Side-chain swaps in a nanobody against a DUF1874 protein

The target is a DUF1874 domain-containing protein from Methylovulum psychrotolerans: MCAQKPLTYIINSPILTNYGIWSFDGPLSVEAAKTFLADSFISAVGHTATAQFLSQLLGISISANRVQITLAPGDRALVLCLKTRLQEGRVLNAEEMAVIPYEIGLITRRQ

The starting nanobody is: DVQLVESGGGLVQPGGSLRLSCAASESISNLFHMAWYRQGPGEQRELVAVIYNDGRKLYADSVKGRFTISRDNAKNMVYLLMSNLRPEDTAVYYCNRGDNGPWGQGTQVTVSS

The site combines strand residues Leu7, Tyr9 and Asp75 of the target with loops around Lys5, Ser40 to Ser43, and Ile60 to Ala72. Leu7, Phe41, Ile42, Val67 and Ile69 supply hydrophobic surface, while Lys5, Ser63, Asp75 and exposed backbone offer polar partners. The nanobody starts out using all three CDR loops and framework Leu47. Numbering is sequential along each chain, with no antibody scheme.

All structures and outcomes here come from computing and comparing predicted interfaces, and none was measured. Each variant is built on the running best, initially the starting nanobody.

Phe32Pro + Asp99Glu outperforms the starting design in silico. In CDR1, proline rests against target Lys5 as phenylalanine did. In CDR3, glutamate keeps the contact with target Phe41 and the hydrogen bonds to the side chain and backbone of Ser63, and also reaches Ser43. The extra methylene may give a more comfortable reach, but either swap could be responsible. Both are carried forward.

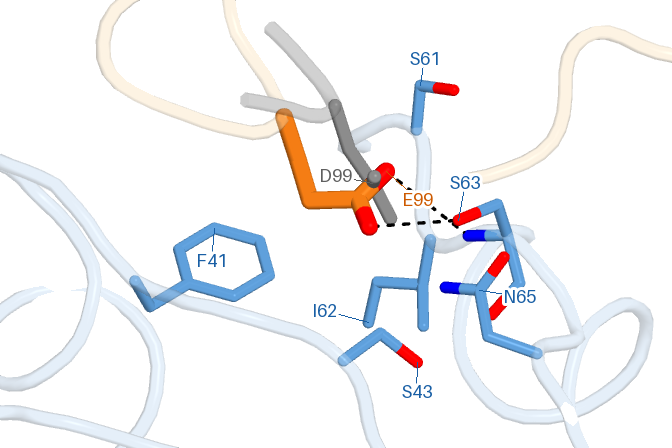
Asp99Glu, with the old side chain in gray, the new one in orange, and target residues including Phe41, Ser43 and Ser63 in blue. Throughout, dashed lines are the polar contacts of just the one model drawn; the text counts only contacts that most of the models share.

His33Phe outperforms the running best. Either ring at this CDR1 position lies against target Ser40, Phe41 and Ile42, so the likely advantage is a nonpolar ring on a largely hydrophobic patch. There are adjustments elsewhere too, including a new hydrogen bond from the backbone of binder Arg97 to target Ser40. Phe33 is kept.

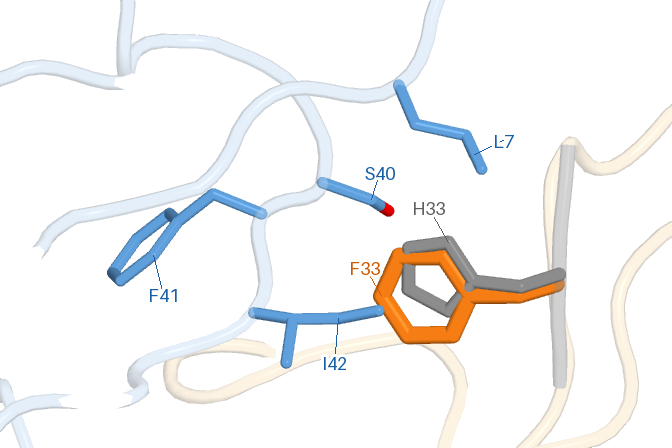
His33Phe beside target Leu7, Ser40, Phe41 and Ile42.

With Tyr52Ser + Asp54Gly, both in CDR2, the design outperforms the running best. Serine still meets target Leu7 but gives up the tyrosine's contact with Ile42 and hydrogen bond to Tyr9, and glycine only grazes Gln4, where aspartate had rested. In exchange, binder Phe33 reaches target Leu7, and binder Asn53 hydrogen bonds to the backbone of target Lys5. Smaller residues may let the loop settle more favorably, though their separate effects are unknown. This becomes the running best.

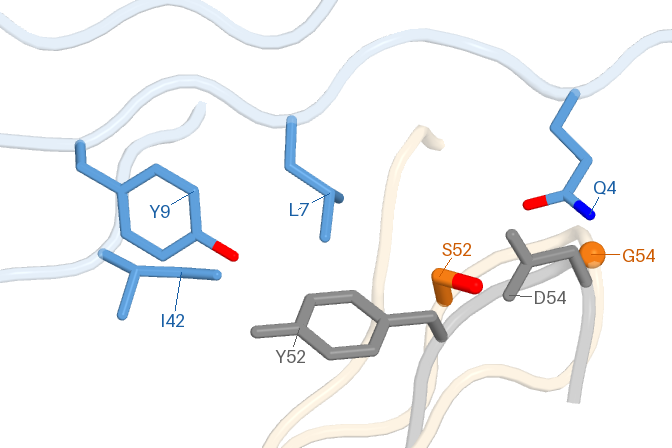
Tyr52Ser + Asp54Gly with target Gln4, Leu7, Tyr9 and Ile42.

Leu58Ile performs about the same as the running best and is not kept. This CDR2 side chain stays on target Ile69 and trades Val67 for Tyr9, apparently an even exchange of nonpolar contact.

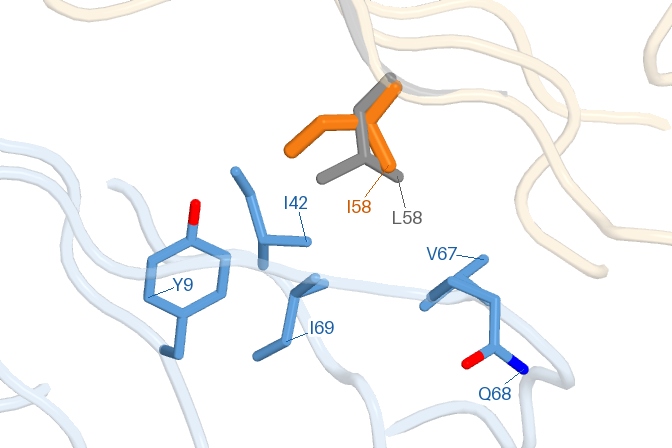
Leu58Ile among target Tyr9, Ile42, Val67 and Ile69.

Asn53Asp comes out level. Aspartate preserves the hydrogen bond to the backbone of target Lys5 and adds a salt bridge to its side chain. The cost of stripping water from the charges may cancel their attraction. Asn53 stays.

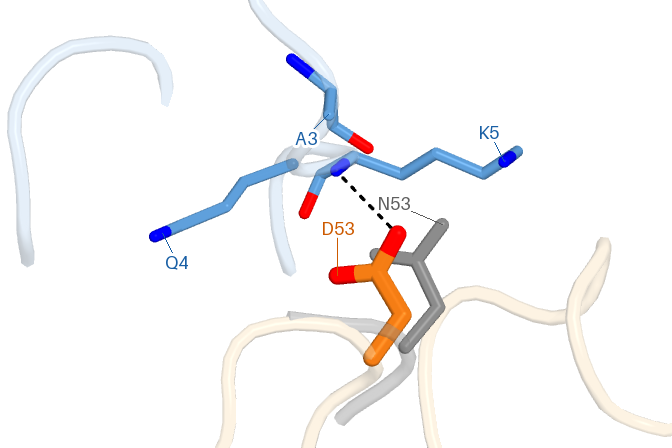
Asn53Asp near target Ala3, Gln4 and Lys5.

Leu58Ile + Gly98Leu underperforms in silico and is dropped. Ile58 now touches target Tyr9, Ile42 and Val67. In CDR3, Gly98 only skimmed target Ser40 and Phe41, whereas leucine leans on Ile42. Despite some gains elsewhere, binder Val50 loses target Ile42, binder Phe33 loses Phe41, and binder Leu47 loses its backbone hydrogen bond to Asn65. Since Leu58Ile alone is neutral, crowding by Leu98, alone or in this combination, is the likely cause.

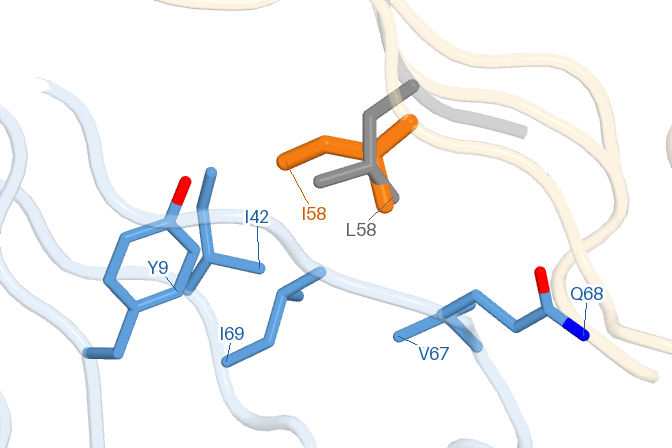
Leu58Ile with target Tyr9, Ile42 and Val67 to Ile69.

Ser52Met + Arg97Gln underperforms by a wide margin. Methionine keeps serine's contact with target Leu7, and glutamine keeps the backbone hydrogen bond to target Ser40, so their own contacts explain little. Nearby, binder Asn53 lets go of target Lys5, and binder Arg56 comes off Leu7. Bulk at 52 may displace CDR2, but losing the charge at 97 could matter too. Neither swap is kept.

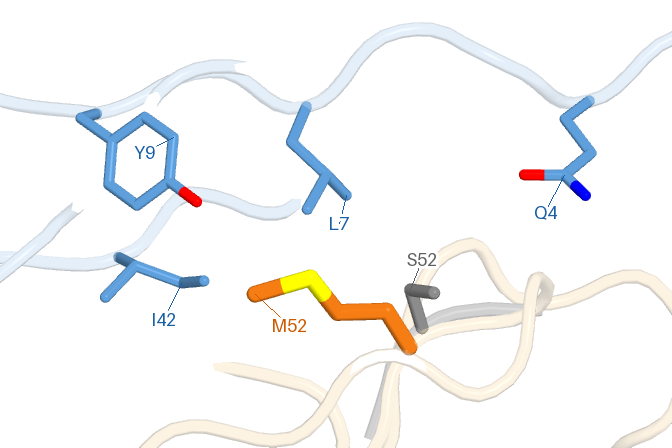
Ser52Met beside target Gln4, Leu7, Tyr9 and Ile42.

Pro32Trp + Arg56Tyr also underperforms heavily and is discarded. Pro32 had rested on target Lys5, while Arg56 in CDR2 lay against target Leu7 and formed a salt bridge with Asp75. The variant cannot be placed reliably on the target, so its contacts are unknown. Loss of the charge pair and the bulk of tryptophan are both plausible causes.

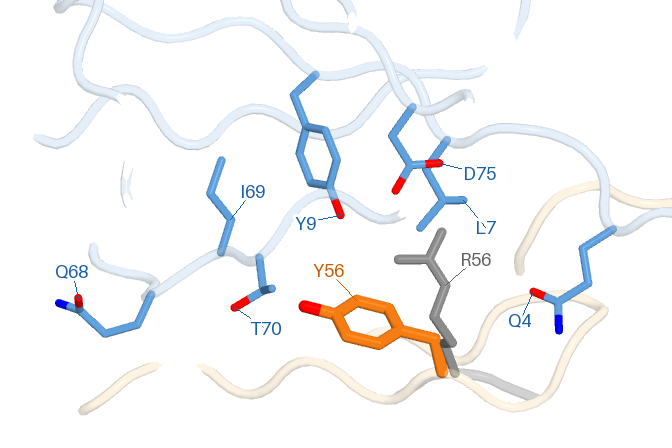
Arg56Tyr with target residues including Leu7, Tyr9, Thr70 and Asp75.

Asn100Tyr matches the running best without replacing it. The CDR3 asparagine hydrogen bonded to the backbone of target Ser61. Tyrosine bonds to the backbone of Leu37 instead and lies against Ala38, Phe41 and Ile60. Covering more of the target here brings no predicted benefit.

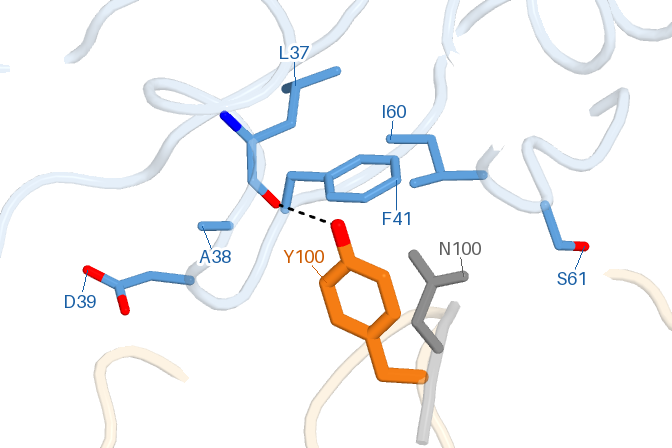
Asn100Tyr among target Leu37, Ala38, Phe41, Ile60 and Ser61.

Phe33His + Ser52Tyr, which restores two starting residues, strongly underperforms. Histidine hydrogen bonds to target Ser40 and keeps Ile42 but loses Leu7 and Phe41. Tyrosine regains target Ile42 and its bond to Tyr9, while binder Asn53 loses Lys5. The added hydrogen bonds seem poor compensation for the nonpolar ring and compact CDR2, and both swaps are rejected.

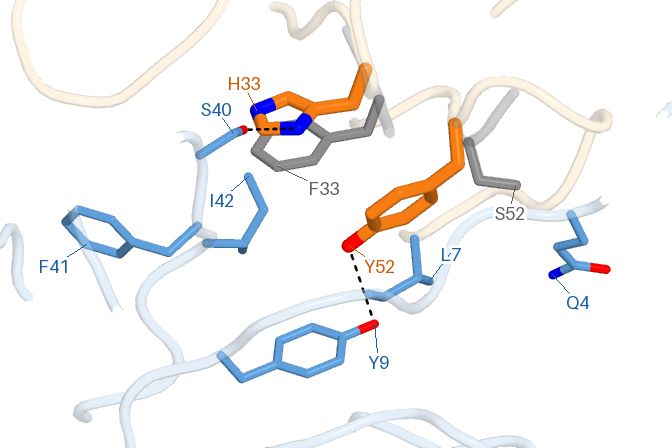
Phe33His + Ser52Tyr with target Leu7, Tyr9 and Ser40 to Ile42.

Pro32Phe + Phe33His likewise underperforms by a large margin and is dropped. Phe32 keeps target Lys5 and adds Asp39, and His33 touches the same residues as phenylalanine did, although binder Arg97 loses its backbone bond to target Ser40. The result fits a preference for a nonpolar ring at 33, but a contribution from position 32 cannot be excluded.

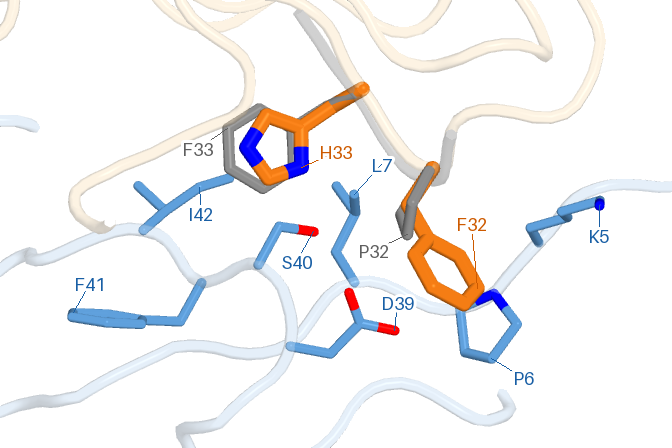
Pro32Phe + Phe33His with target Lys5, Leu7 and Asp39 to Ile42.

Tyr59His makes no appreciable difference. Either ring at this CDR2 position only brushes target Val67, which probably explains the tolerance. Tyr59 is retained.

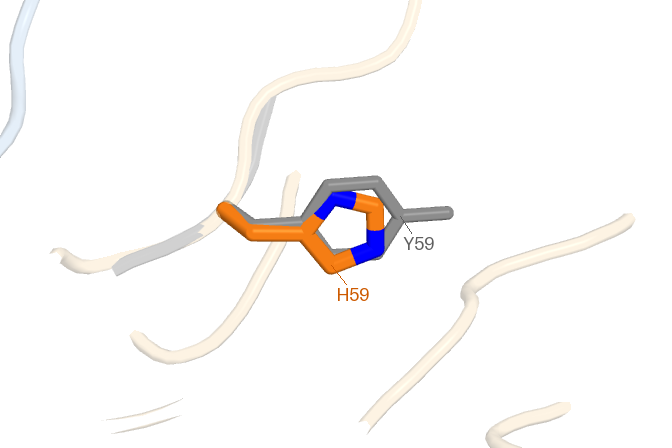
Tyr59His, with no target residue close enough to be drawn.

Asn53Ser performs on a par with the running best and is set aside. Serine loses the hydrogen bond to the backbone of target Lys5 and hardly reaches that residue. The bond therefore looks dispensable, and is unlikely by itself to explain the outcomes of the variants altered at 52.

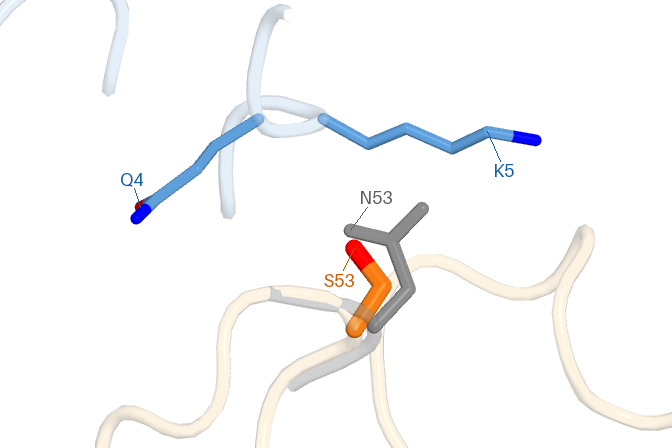
Asn53Ser near target Gln4 and Lys5.

Combining Asn53Ser + Leu58Ile again gives a level result. Ser53 only skims target Gln4 and Lys5, and Ile58 touches Tyr9 in place of Val67 and Ile69. The swaps are tolerated together as they are separately, and the running best stands.

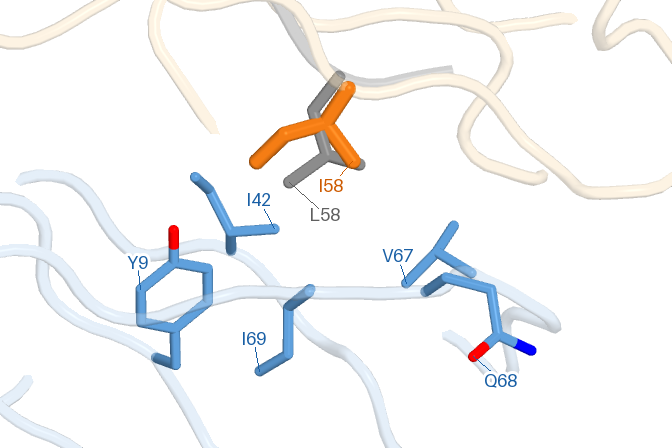
Leu58Ile beside target Tyr9, Ile42, Val67 and Ile69.

Leu58Gly + Gly98Asp underperforms severely in silico. Glycine removes the side chain that covered target Val67 and Ile69 and makes no lasting contact of its own. Asp98 merely grazes target Ser40, bringing a charge with no evident partner, and the binder's Asn53 and Arg56 come off Lys5 and Leu7, respectively. Lost hydrophobic cover, the unpaired charge or both could be responsible. Neither swap is kept.

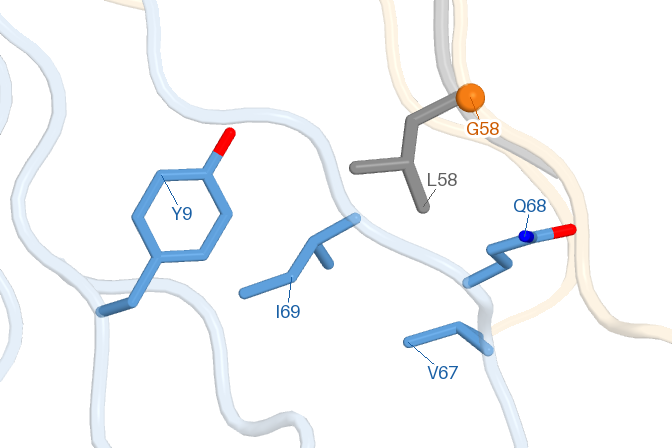
Leu58Gly with target Tyr9, Val67, Gln68 and Ile69.

Glu99Arg, a charge reversal, holds even with the running best. Arginine abandons target Phe41 and Ser63 for a salt bridge with Asp39, and binder Gly98 gains a backbone hydrogen bond with target Phe41. One polar arrangement seems to substitute for the other. Glu99 stays.

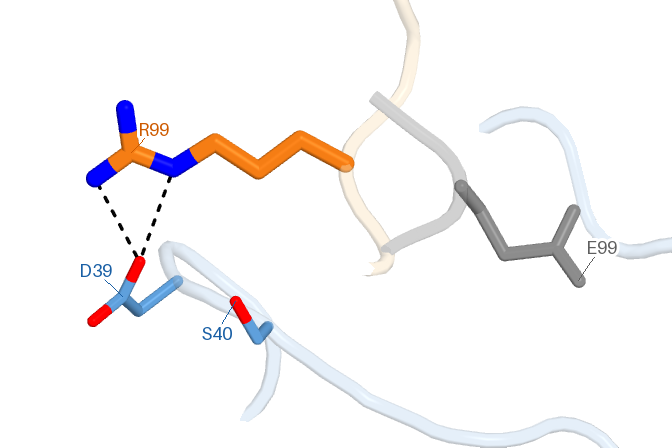
Glu99Arg near target Asp39 and Ser40, with the old binder laid onto the new pose.

Leu31Phe + Leu58Ile leaves performance about the same and is not adopted. Leu31 in CDR1 scarcely reached target Lys5, and phenylalanine finds no consistent partner. Ile58 meets target Tyr9 and Ile69, and binder Asn53 loses its hold on Lys5 without apparent cost.

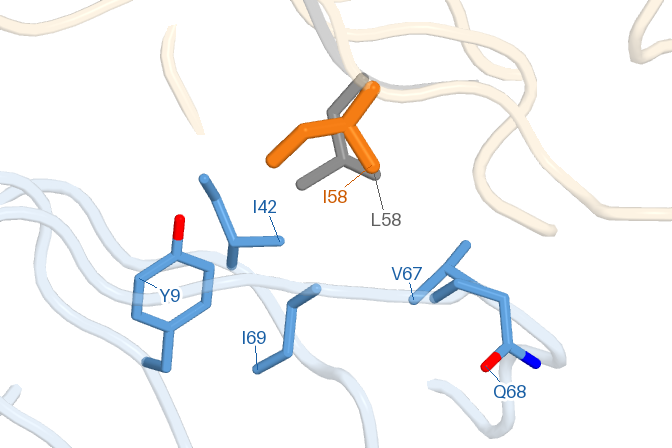
Leu58Ile among target Tyr9, Ile42, Val67, Gln68 and Ile69.

Asn30Ser ties with the running best and is not kept. The CDR1 asparagine only brushed target Lys5, whereas serine hydrogen bonds to it through its own backbone, and binder Asn53 no longer rests against it. Rearranging contacts around this lysine again seems to matter little.

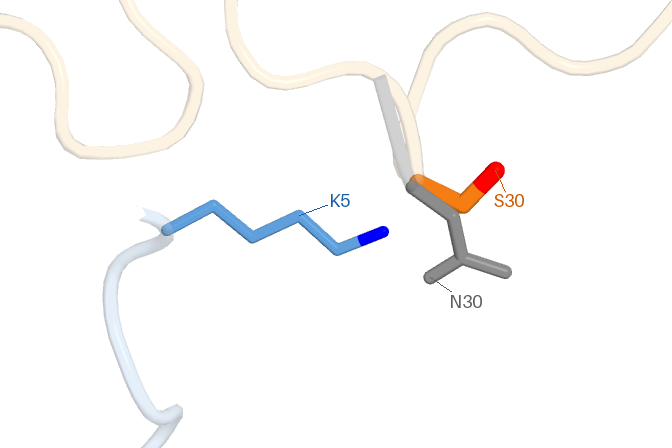
Asn30Ser next to target Lys5.

The best design overall carries Phe32Pro + His33Phe + Tyr52Ser + Asp54Gly + Asp99Glu. It far outperforms the starting nanobody in silico, and its interface is predicted with confidence.

Its sequence is: DVQLVESGGGLVQPGGSLRLSCAASESISNLPFMAWYRQGPGEQRELVAVISNGGRKLYADSVKGRFTISRDNAKNMVYLLMSNLRPEDTAVYYCNRGENGPWGQGTQVTVSS

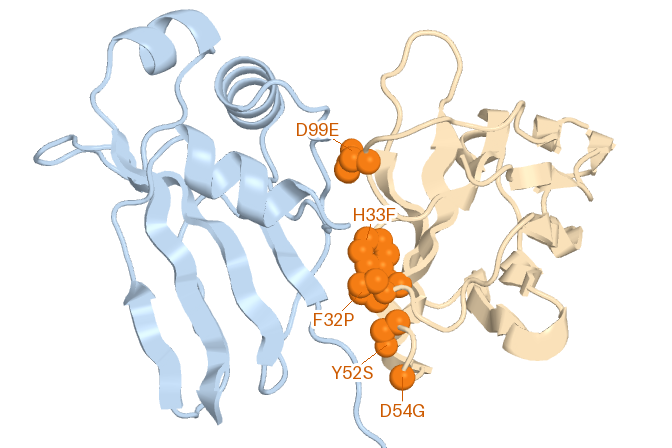
The whole final complex, with the target in pale blue, the binder in pale orange, and side chains that differ from the start as orange spheres.

The predictions favor a binder that covers the target's hydrophobic surface without crowding it. The clearest preference, and the only gain traced to a single swap, is phenylalanine over histidine at binder position 33, against target Leu7, Phe41 and Ile42. Position 58 accepts leucine or isoleucine near target Tyr9, Val67 and Ile69. Compact residues at 32, 52, 54 and 98 are favored, though that evidence comes from paired swaps.

Around this core, the favored design keeps binder Arg56 paired with target Asp75, and backbone hydrogen bonds from binder Leu47, Asp61 and Arg97 to target Asn65, Arg66 and Ser40, respectively. Binder position 99 takes a long side chain of either charge, and positions 30, 31, 53, 59 and 100 tolerate the swaps tried without gaining from them. With the same caution about paired swaps, the predictions argue against bulk at 32 or 52, bulk or charge at 98, removing the side chain at 58, and replacing Arg56 or Arg97. An extra hydrogen bond or salt bridge is not by itself a reason to expect tighter binding.